Side-chain replacements in a minibinder against a biotin ligase

The target is biotin--[acetyl-CoA-carboxylase] ligase from a Clostridiales bacterium, or possibly one domain of it.

Target sequence: MKKYYFDTLDSTNQEAKRTIRRGESGCFYVVADSQTSGRGQFEREFYSPPGGLYMSVCLTSGIRPDNACLTQAAAVAVCEAVEEMCGVRLGIKPVNDIIYKSKKAGGILVETTASHAGGDYYAVFGIGLNFREPPGGFPARLSGIAGHIFEHEVDRGALAEIISQRIFEYSKNFGSAEITGKYIERLVPHEGRN

Starting binder sequence: MLDLEIFEINRLSDGDVIIYFWVDIDDKSWILAIKVAKGLDEVTIQAKDEDGNLDIFKEKKEGDDLESYLELIKRVAKRKYEELRQ

Predicted complex (target, then binder):
Amino acid sequence: MKKYYFDTLDSTNQEAKRTIRRGESGCFYVVADSQTSGRGQFEREFYSPPGGLYMSVCLTSGIRPDNACLTQAAAVAVCEAVEEMCGVRLGIKPVNDIIYKSKKAGGILVETTASHAGGDYYAVFGIGLNFREPPGGFPARLSGIAGHIFEHEVDRGALAEIISQRIFEYSKNFGSAEITGKYIERLVPHEGRN
Amino acid sequence: MLDLEIFEINRLSDGDVIIYFWVDIDDKSWILAIKVAKGLDEVTIQAKDEDGNLDIFKEKKEGDDLESYLELIKRVAKRKYEELRQ
Repeated sequence: MKKYYFDTLDSTNQEAKRTIRRGESGCFYVVADSQTSGRGQFEREFYSPPGGLYMSVCLTSGIRPDNACLTQAAAVAVCEAVEEMCGVRLGIKPVNDIIYKSKKAGGILVETTASHAGGDYYAVFGIGLNFREPPGGFPARLSGIAGHIFEHEVDRGALAEIISQRIFEYSKNFGSAEITGKYIERLVPHEGRN
Repeated sequence: MLDLEIFEINRLSDGDVIIYFWVDIDDKSWILAIKVAKGLDEVTIQAKDEDGNLDIFKEKKEGDDLESYLELIKRVAKRKYEELRQ
């Protein structure tokens, strides 16, 4: 899968959409070291300092289920990639929060954009992961909410590649019983609002 | 006492729908996913209790109350499916 790498972007999802508008016709992914305008669900900010993983996986064909199915598959793929490569088990809080030690360690934002009128669509899988604690910590407003996954360096490029490959493989059967079972298995307990 | 909350709904490409519930029965909680097909046949895809044990509803043989709750949850899922078709 073709990779586009950037130092700083507004967001990887926005760059992915620009790449599509510039005429990209294949599947690809975008990685940035930081984002100045990272986004979550419902126009929420995703704090994106250097040191995290910020990427977008872009698929062109076979995308049929609604965004919730796509988000579930992406969340499972992220959790499996991190566990396989790094030995860390992550959880999921419906539908797009990646959880580690009861804190939000990342998020998923799936968007769709047309590649041409009346034709094919791109699914853009935006992924943000808090790898290590950012310099100076998380902003005060995120204290007790946001968390980080690792206490050591992790090869972000290698992890991005594994994530992109797993999302591509799952794109063959979004909404399947296999993916649904893996999603339920990683859901955190309901009590999260207490 | 039974408390239900639908927290997620997936529309599949073949027209089937998966409906996800938080289920609280007395002091115990489950996650239950019910797939509803075009003919209103349902398939329980997976259940998980608060301790992470899978398929707990599938093997329940105790008390009519739990079986009655599952049948009620299935009816809620079928009604929701019919609403989504409109």

All structures and effects described here are computational predictions, assessed at the binding interface, and none is measured.

The first variant, Ile9Asn/Asn10Trp, alters the first strand of the starting binder, which serves as the baseline. Ile9 only grazes target Ala68, while Asn10 rests against target Cys69 and hydrogen-bonds to Gln72. This mutant should bind the target far less avidly than the baseline, and no reliable bound arrangement emerges. Tryptophan may be too bulky for the site, or asparagine may weaken the strand; the two effects cannot be separated.

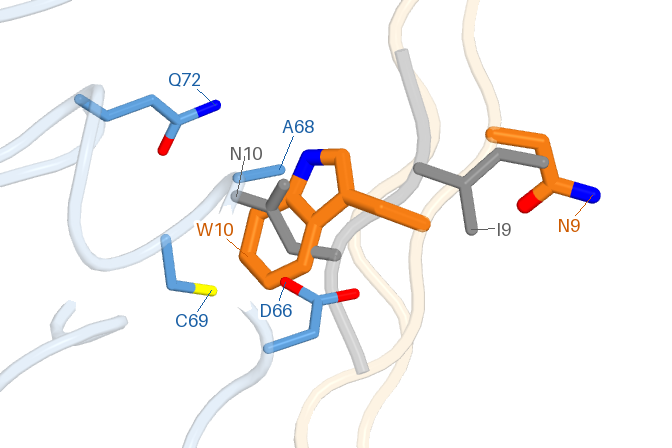
Ile9Asn/Asn10Trp overlaid on the baseline pose near target Asp66, Ala68, Cys69 and Gln72, with old side chains gray, new ones orange and target residues blue. Each close-up shows one of several predicted models, with close polar atoms joined by dashes; the text goes by what most predictions agree on, which may be fewer bonds.

Phe7Leu replaces a ring on the same strand that lies against target Pro94 and Leu187. According to the prediction, this variant binds much worse than the baseline, and its position on the target is uncertain. Leucine is also hydrophobic, so the site probably needs the size and flat face of the ring.

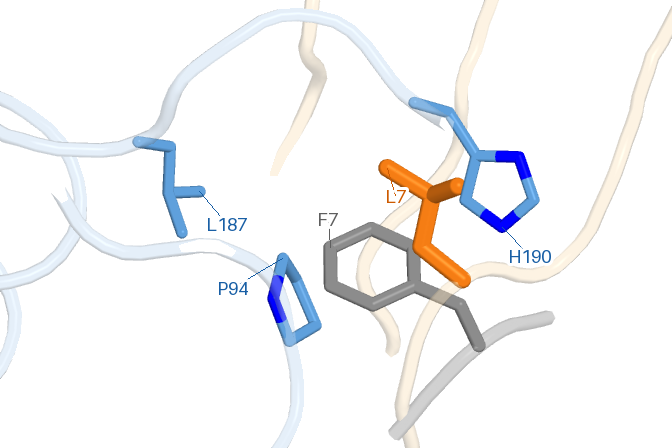
Phe7Leu with target Pro94, Leu187 and His190.

Arg75Glu reverses a charge on the binder's helix, at a position with no persistent target contact. The bottom line is improved predicted binding. Glu75 also stays clear of the target, while target Ile184 gains contact with binder Leu54 and loses it with Gln46. These shifts do not clearly explain the gain. The variant becomes the baseline.

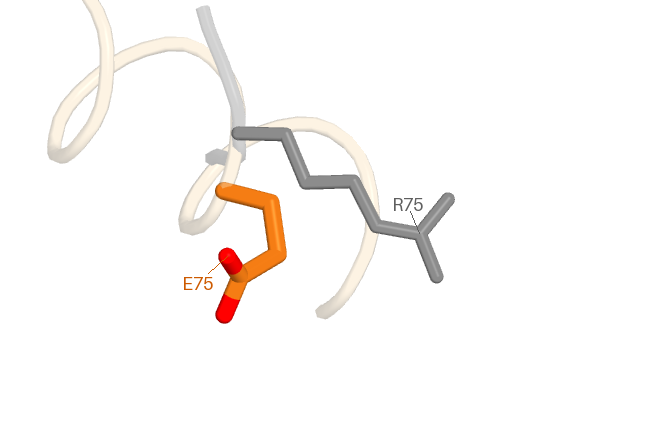
Arg75Glu, with no target residue near enough to draw.

Lys35Arg lies on the third strand, where the lysine just brushes target Gly175. Its modelled effect on binding, relative to the baseline, is a large improvement. Arg35 hydrogen-bonds to the backbone of target Gly175 and Ser176, and to Thr180, although binder Asn10 loses its bond to Gln72. The charge is unchanged, so the gain likely comes from the longer reach and spread of donors of the guanidinium group. Arg35 joins Glu75 in the baseline.

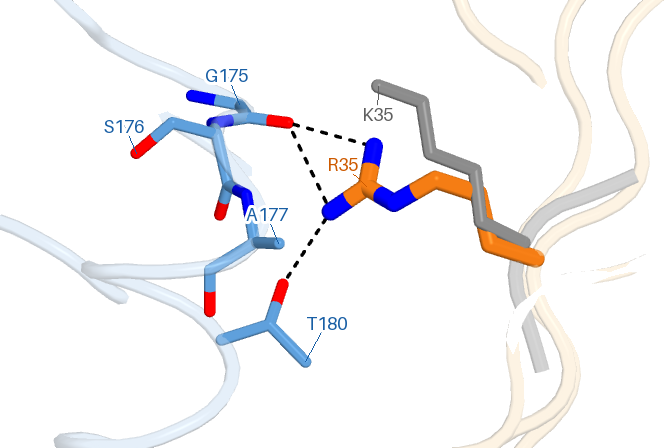
Lys35Arg with target Gly175, Ser176, Ala177 and Thr180.

Lys48Tyr changes a fourth-strand lysine that lies along target Ile184 and Glu185 and hydrogen-bonds to their backbone and that of Leu187. The variant's affinity is estimated to be far lower than that of the baseline, with no dependable binding mode. Lysine's amine probably caps the exposed carbonyls where this target helix ends, which a rigid, neutral ring is poorly suited to do.

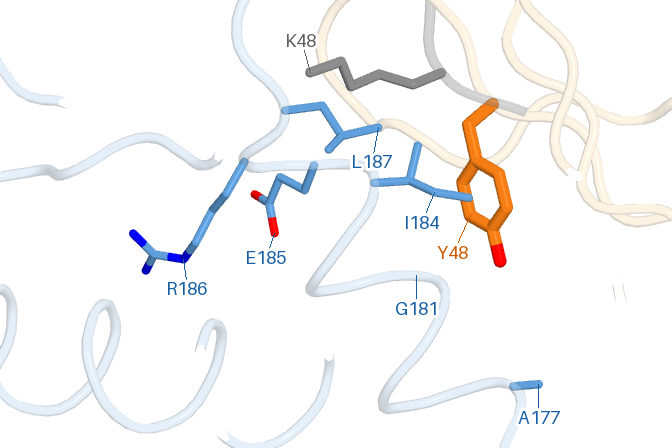
Lys48Tyr with target Gly181, Ile184, Glu185 and Leu187.

Val76Ala shortens a residue of the binder's helix that makes no lasting target contact. Predicted binding moves downward from the baseline. Ala76 makes no contact either, but the first strand's contacts shift: binder Asn10 engages target Cys69 and Gln72, while Leu12 leaves Asp66 and Cys69, and Ser13 loses its backbone bond to Asp66. Looser packing within the binder is a possible cause.

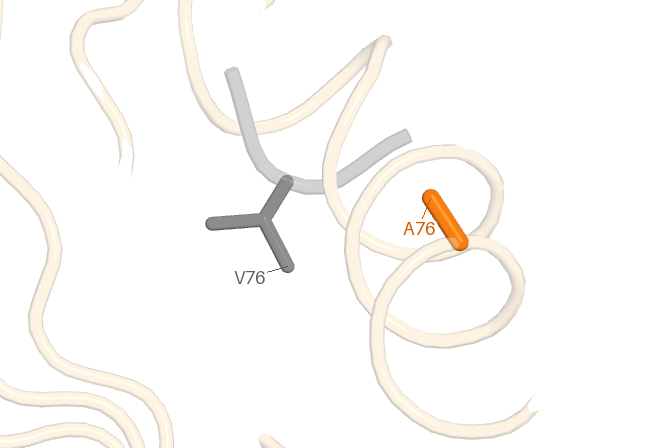
Val76Ala, with the baseline binder overlaid on the new pose and no target residue within drawing range.

Glu8Thr replaces a first-strand glutamate that hydrogen-bonds to target Gln72 and Tyr183 and also leans on that tyrosine. This mutant should bind far less avidly than the baseline, and it cannot be placed on the target with confidence. Threonine is probably too short to bridge the two target helices that carry these residues.

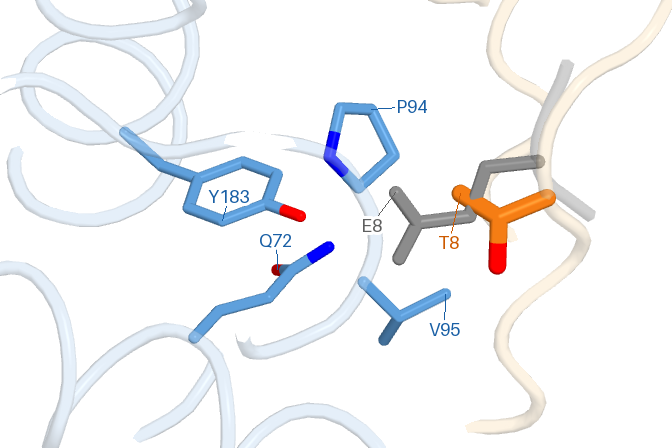
Glu8Thr with target Gln72, Pro94, Val95 and Tyr183.

Asp3Glu/Arg79Glu combines changes on the first strand and the helix. Asp3 forms a salt bridge with target Arg193, whereas Arg79 has no regular partner on the target. According to the prediction, the variant binds worse than the baseline. Neither glutamate holds a target contact. Binder Arg35 lets go of Ser176 and Thr180, and Leu12 of Asp66, though Asn10 regains Cys69 and Gln72. The lost salt bridge may contribute, but neither replacement is tested alone.

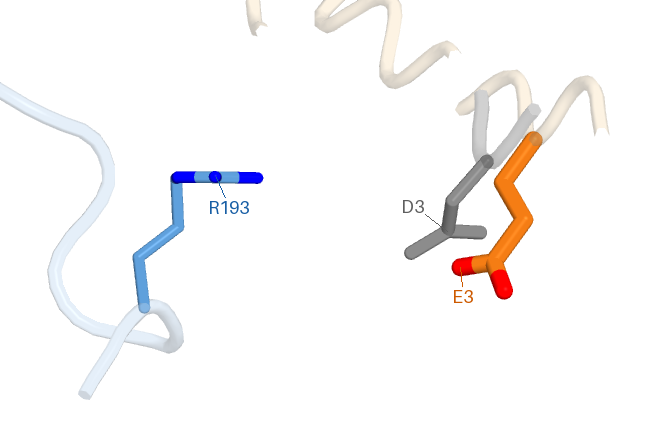
The Asp3Glu replacement with target Arg193.

Glu5Asp shortens another first-strand acid that pairs with target Arg193. The bottom line is much poorer predicted binding. Asp5 keeps the salt bridge and binder Asn10 bonds to Gln72, yet Arg35 again loses Ser176 and Thr180, and Leu12 loses Asp66. Maintaining the ion pair with a shorter side chain may pull the binder out of position elsewhere.

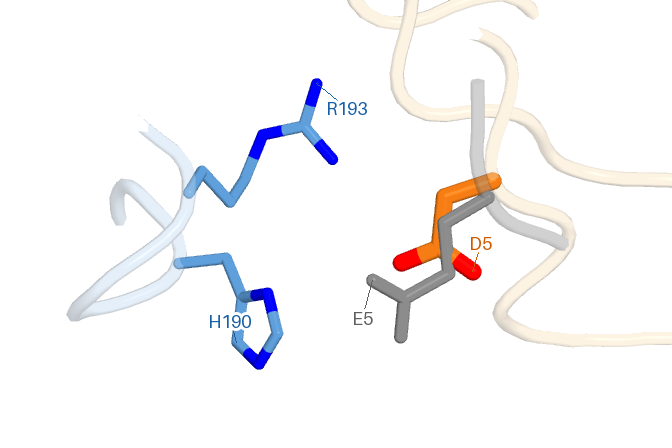
Glu5Asp with target His190 and Arg193.

Tyr20Arg lies on the second strand, where the tyrosine covers target Thr180, Tyr183 and Ile184 and hydrogen-bonds to Gln72. The computed effect is a sharp reduction in binding relative to the baseline, and no trustworthy complex results. A flexible, charged side chain is likely a poor substitute for an aromatic ring on this largely nonpolar helix face.

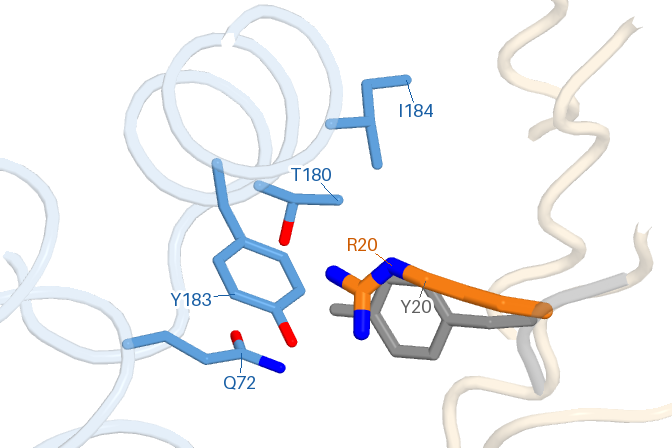
Tyr20Arg overlaid on the baseline pose, with target Gln72, Thr180, Tyr183 and Ile184.

Lys48Leu returns to the lysine that lies along target Ile184 and Glu185 and bonds to the backbone there and at Leu187. Affinity is estimated to be far below that of the baseline, and the binding mode is unresolved. Leucine offers nonpolar surface but no side-chain donor. Together with Lys48Tyr, this suggests that the charged amine is what the site needs.

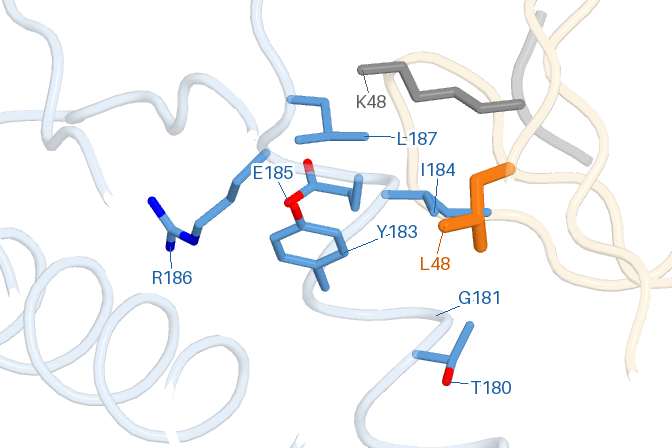
Lys48Leu overlaid on the baseline pose, with target Ile184, Glu185, Arg186 and Leu187.

Gln46Leu alters a fourth-strand glutamine that, in the baseline, touches target Ala177 and Thr180 and hydrogen-bonds to the Ala177 backbone. Predicted binding moves steeply downward. Leu46 keeps the packing but cannot make the bond. Binder Arg35 also loses Ser176 and Thr180, and Leu54 loses Glu185. The glutamine's amide may help hold the neighboring polar network in place.

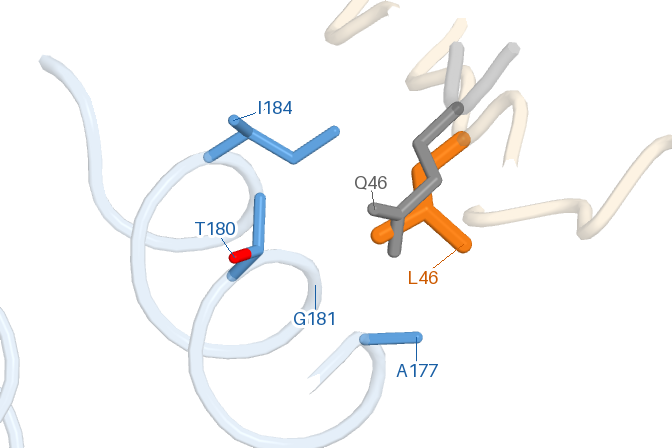
Gln46Leu with target Ala177, Thr180, Gly181 and Ile184.

Tyr20Phe/Ser29Glu removes the hydroxyl from the ring that meets target Gln72, Thr180, Tyr183 and Ile184, and replaces a third-strand serine with no stable target contact. This mutant should bind more avidly than the baseline. Phe20 retains the packing but not the bond to Gln72, which binder Asn10 now engages. Glu29 lies against target Pro189 and His190 and bonds to the His190 backbone, while binder Trp22 leaves Pro189. The hydroxyl appears dispensable and the new loop contacts may help, but neither replacement can be credited alone. Both enter the baseline.

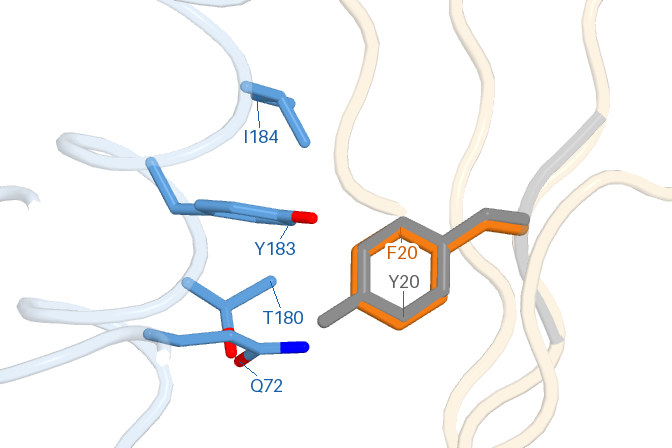
The Tyr20Phe replacement with target Gln72, Thr180, Tyr183 and Ile184.

Asp14Asn neutralizes a binder loop residue that forms a salt bridge with target Arg64. According to the prediction, the variant binds much worse than the baseline. Asn14 keeps no regular contact, binder Glu29 leaves Pro189, and Arg35 loses Ser176 and Thr180. Because the side chain barely changes in size, the negative charge is probably what secures this edge.

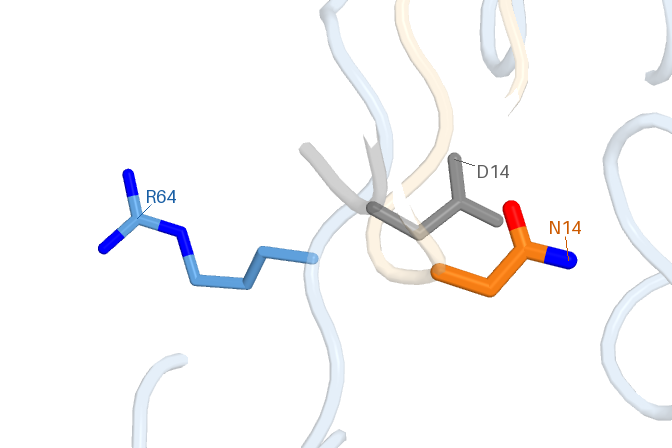
Asp14Asn with target Arg64.

Arg35Glu/Gln46Asn changes residues on adjacent strands: the arginine bonded to target Gly175, Ser176 and Thr180, and the glutamine that meets Ala177 and Thr180. The bottom line is much poorer predicted binding. Glu35 only skims Ala177, and Asn46 rests on Ile184, which binder Leu54 no longer touches. Binder Glu5 trades its bond to His190 for a salt bridge with Arg193. Glutamate cannot donate to backbone carbonyls and asparagine may fall short of Ala177, so either could be responsible.

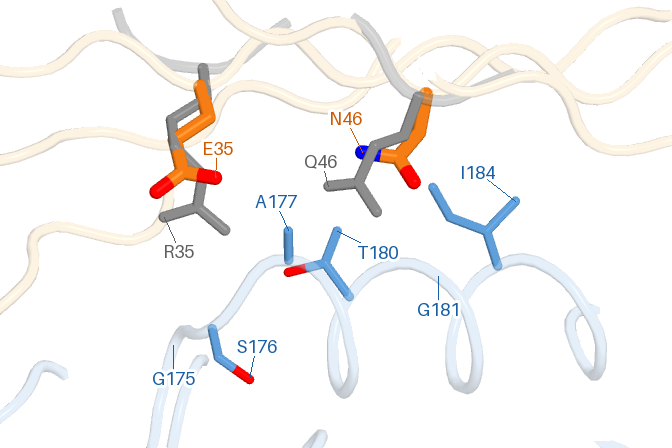
Arg35Glu/Gln46Asn with target Gly175, Ser176, Ala177, Thr180 and Ile184.

Lys74Glu reverses a charge on the binder's helix, at a residue without sustained target contact. Its modelled effect is to reduce binding greatly relative to the baseline. Glu74 stays off the target, yet binder Glu29 loses Pro189 and Arg35 loses Ser176 and Thr180. The contacts do not reveal why, and the contrast with Arg75Glu argues against a simple preference for negative charge.

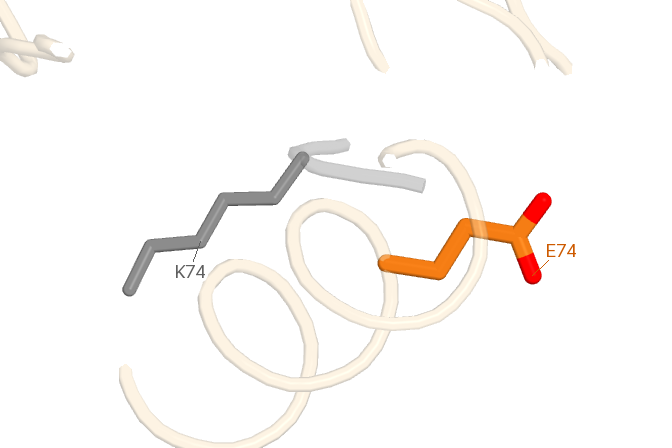
Lys74Glu, with the baseline binder overlaid on the new pose and no target residue close enough to show.

Leu54Arg replaces a fifth-strand leucine that sits against target Ile184 and Glu185. The variant's affinity is estimated to be far lower than that of the baseline. Arg54 finds no lasting partner, even in Glu185. Binder Phe20 gains contact with Gln72, but Glu29 loses Pro189 and Arg35 loses Ser176 and Thr180. Nonpolar cover for Ile184 seems to matter more here than a potential ion pair.

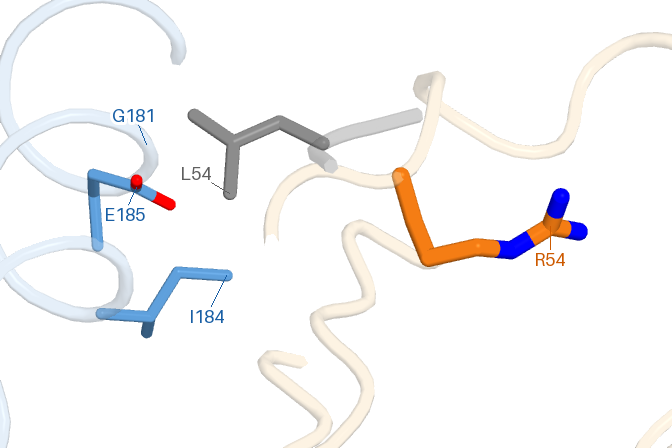
Leu54Arg with target Gly181, Ile184 and Glu185.

The best design overall is Tyr20Phe/Ser29Glu/Lys35Arg/Arg75Glu, which has a confidently modelled interface and is predicted to bind far better than the starting binder.

Final binder sequence: MLDLEIFEINRLSDGDVIIFFWVDIDDKEWILAIRVAKGLDEVTIQAKDEDGNLDIFKEKKEGDDLESYLELIKEVAKRKYEELRQ

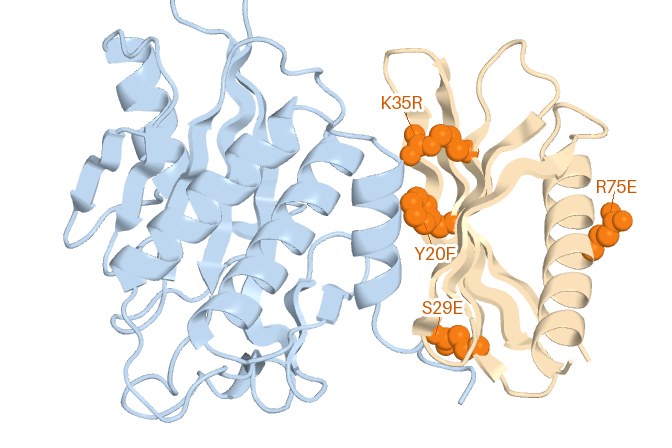
The final complex, with the target pale blue, the binder pale orange and side chains that differ from the start as orange spheres.

The predictions favor a binder that covers the target helix bearing Thr180, Tyr183 and Ile184 with an aromatic ring at binder position 20 and leucine at 54, while Phe7 covers target Pro94 and Leu187. They also favor hydrogen-bond donors at both ends of that helix: Arg35 and Gln46 toward target Gly175 to Ala177, and Lys48 toward the backbone of Ile184, Glu185 and Leu187. Among the binder's acids, Glu8 reaches target Gln72 and Tyr183, Asp14 pairs with Arg64, and Glu5 and Glu29 meet the His190 loop, although Glu29 is never tested alone. The predictions disfavor shortening Glu5, Phe7 or Glu8, neutralizing Asp14, placing arginine on the nonpolar patch, and exchanging the donors at 46 or 48 for hydrophobic side chains. Replacements in the binder's helix can move predicted binding either way without touching the target, so each needs its own evaluation.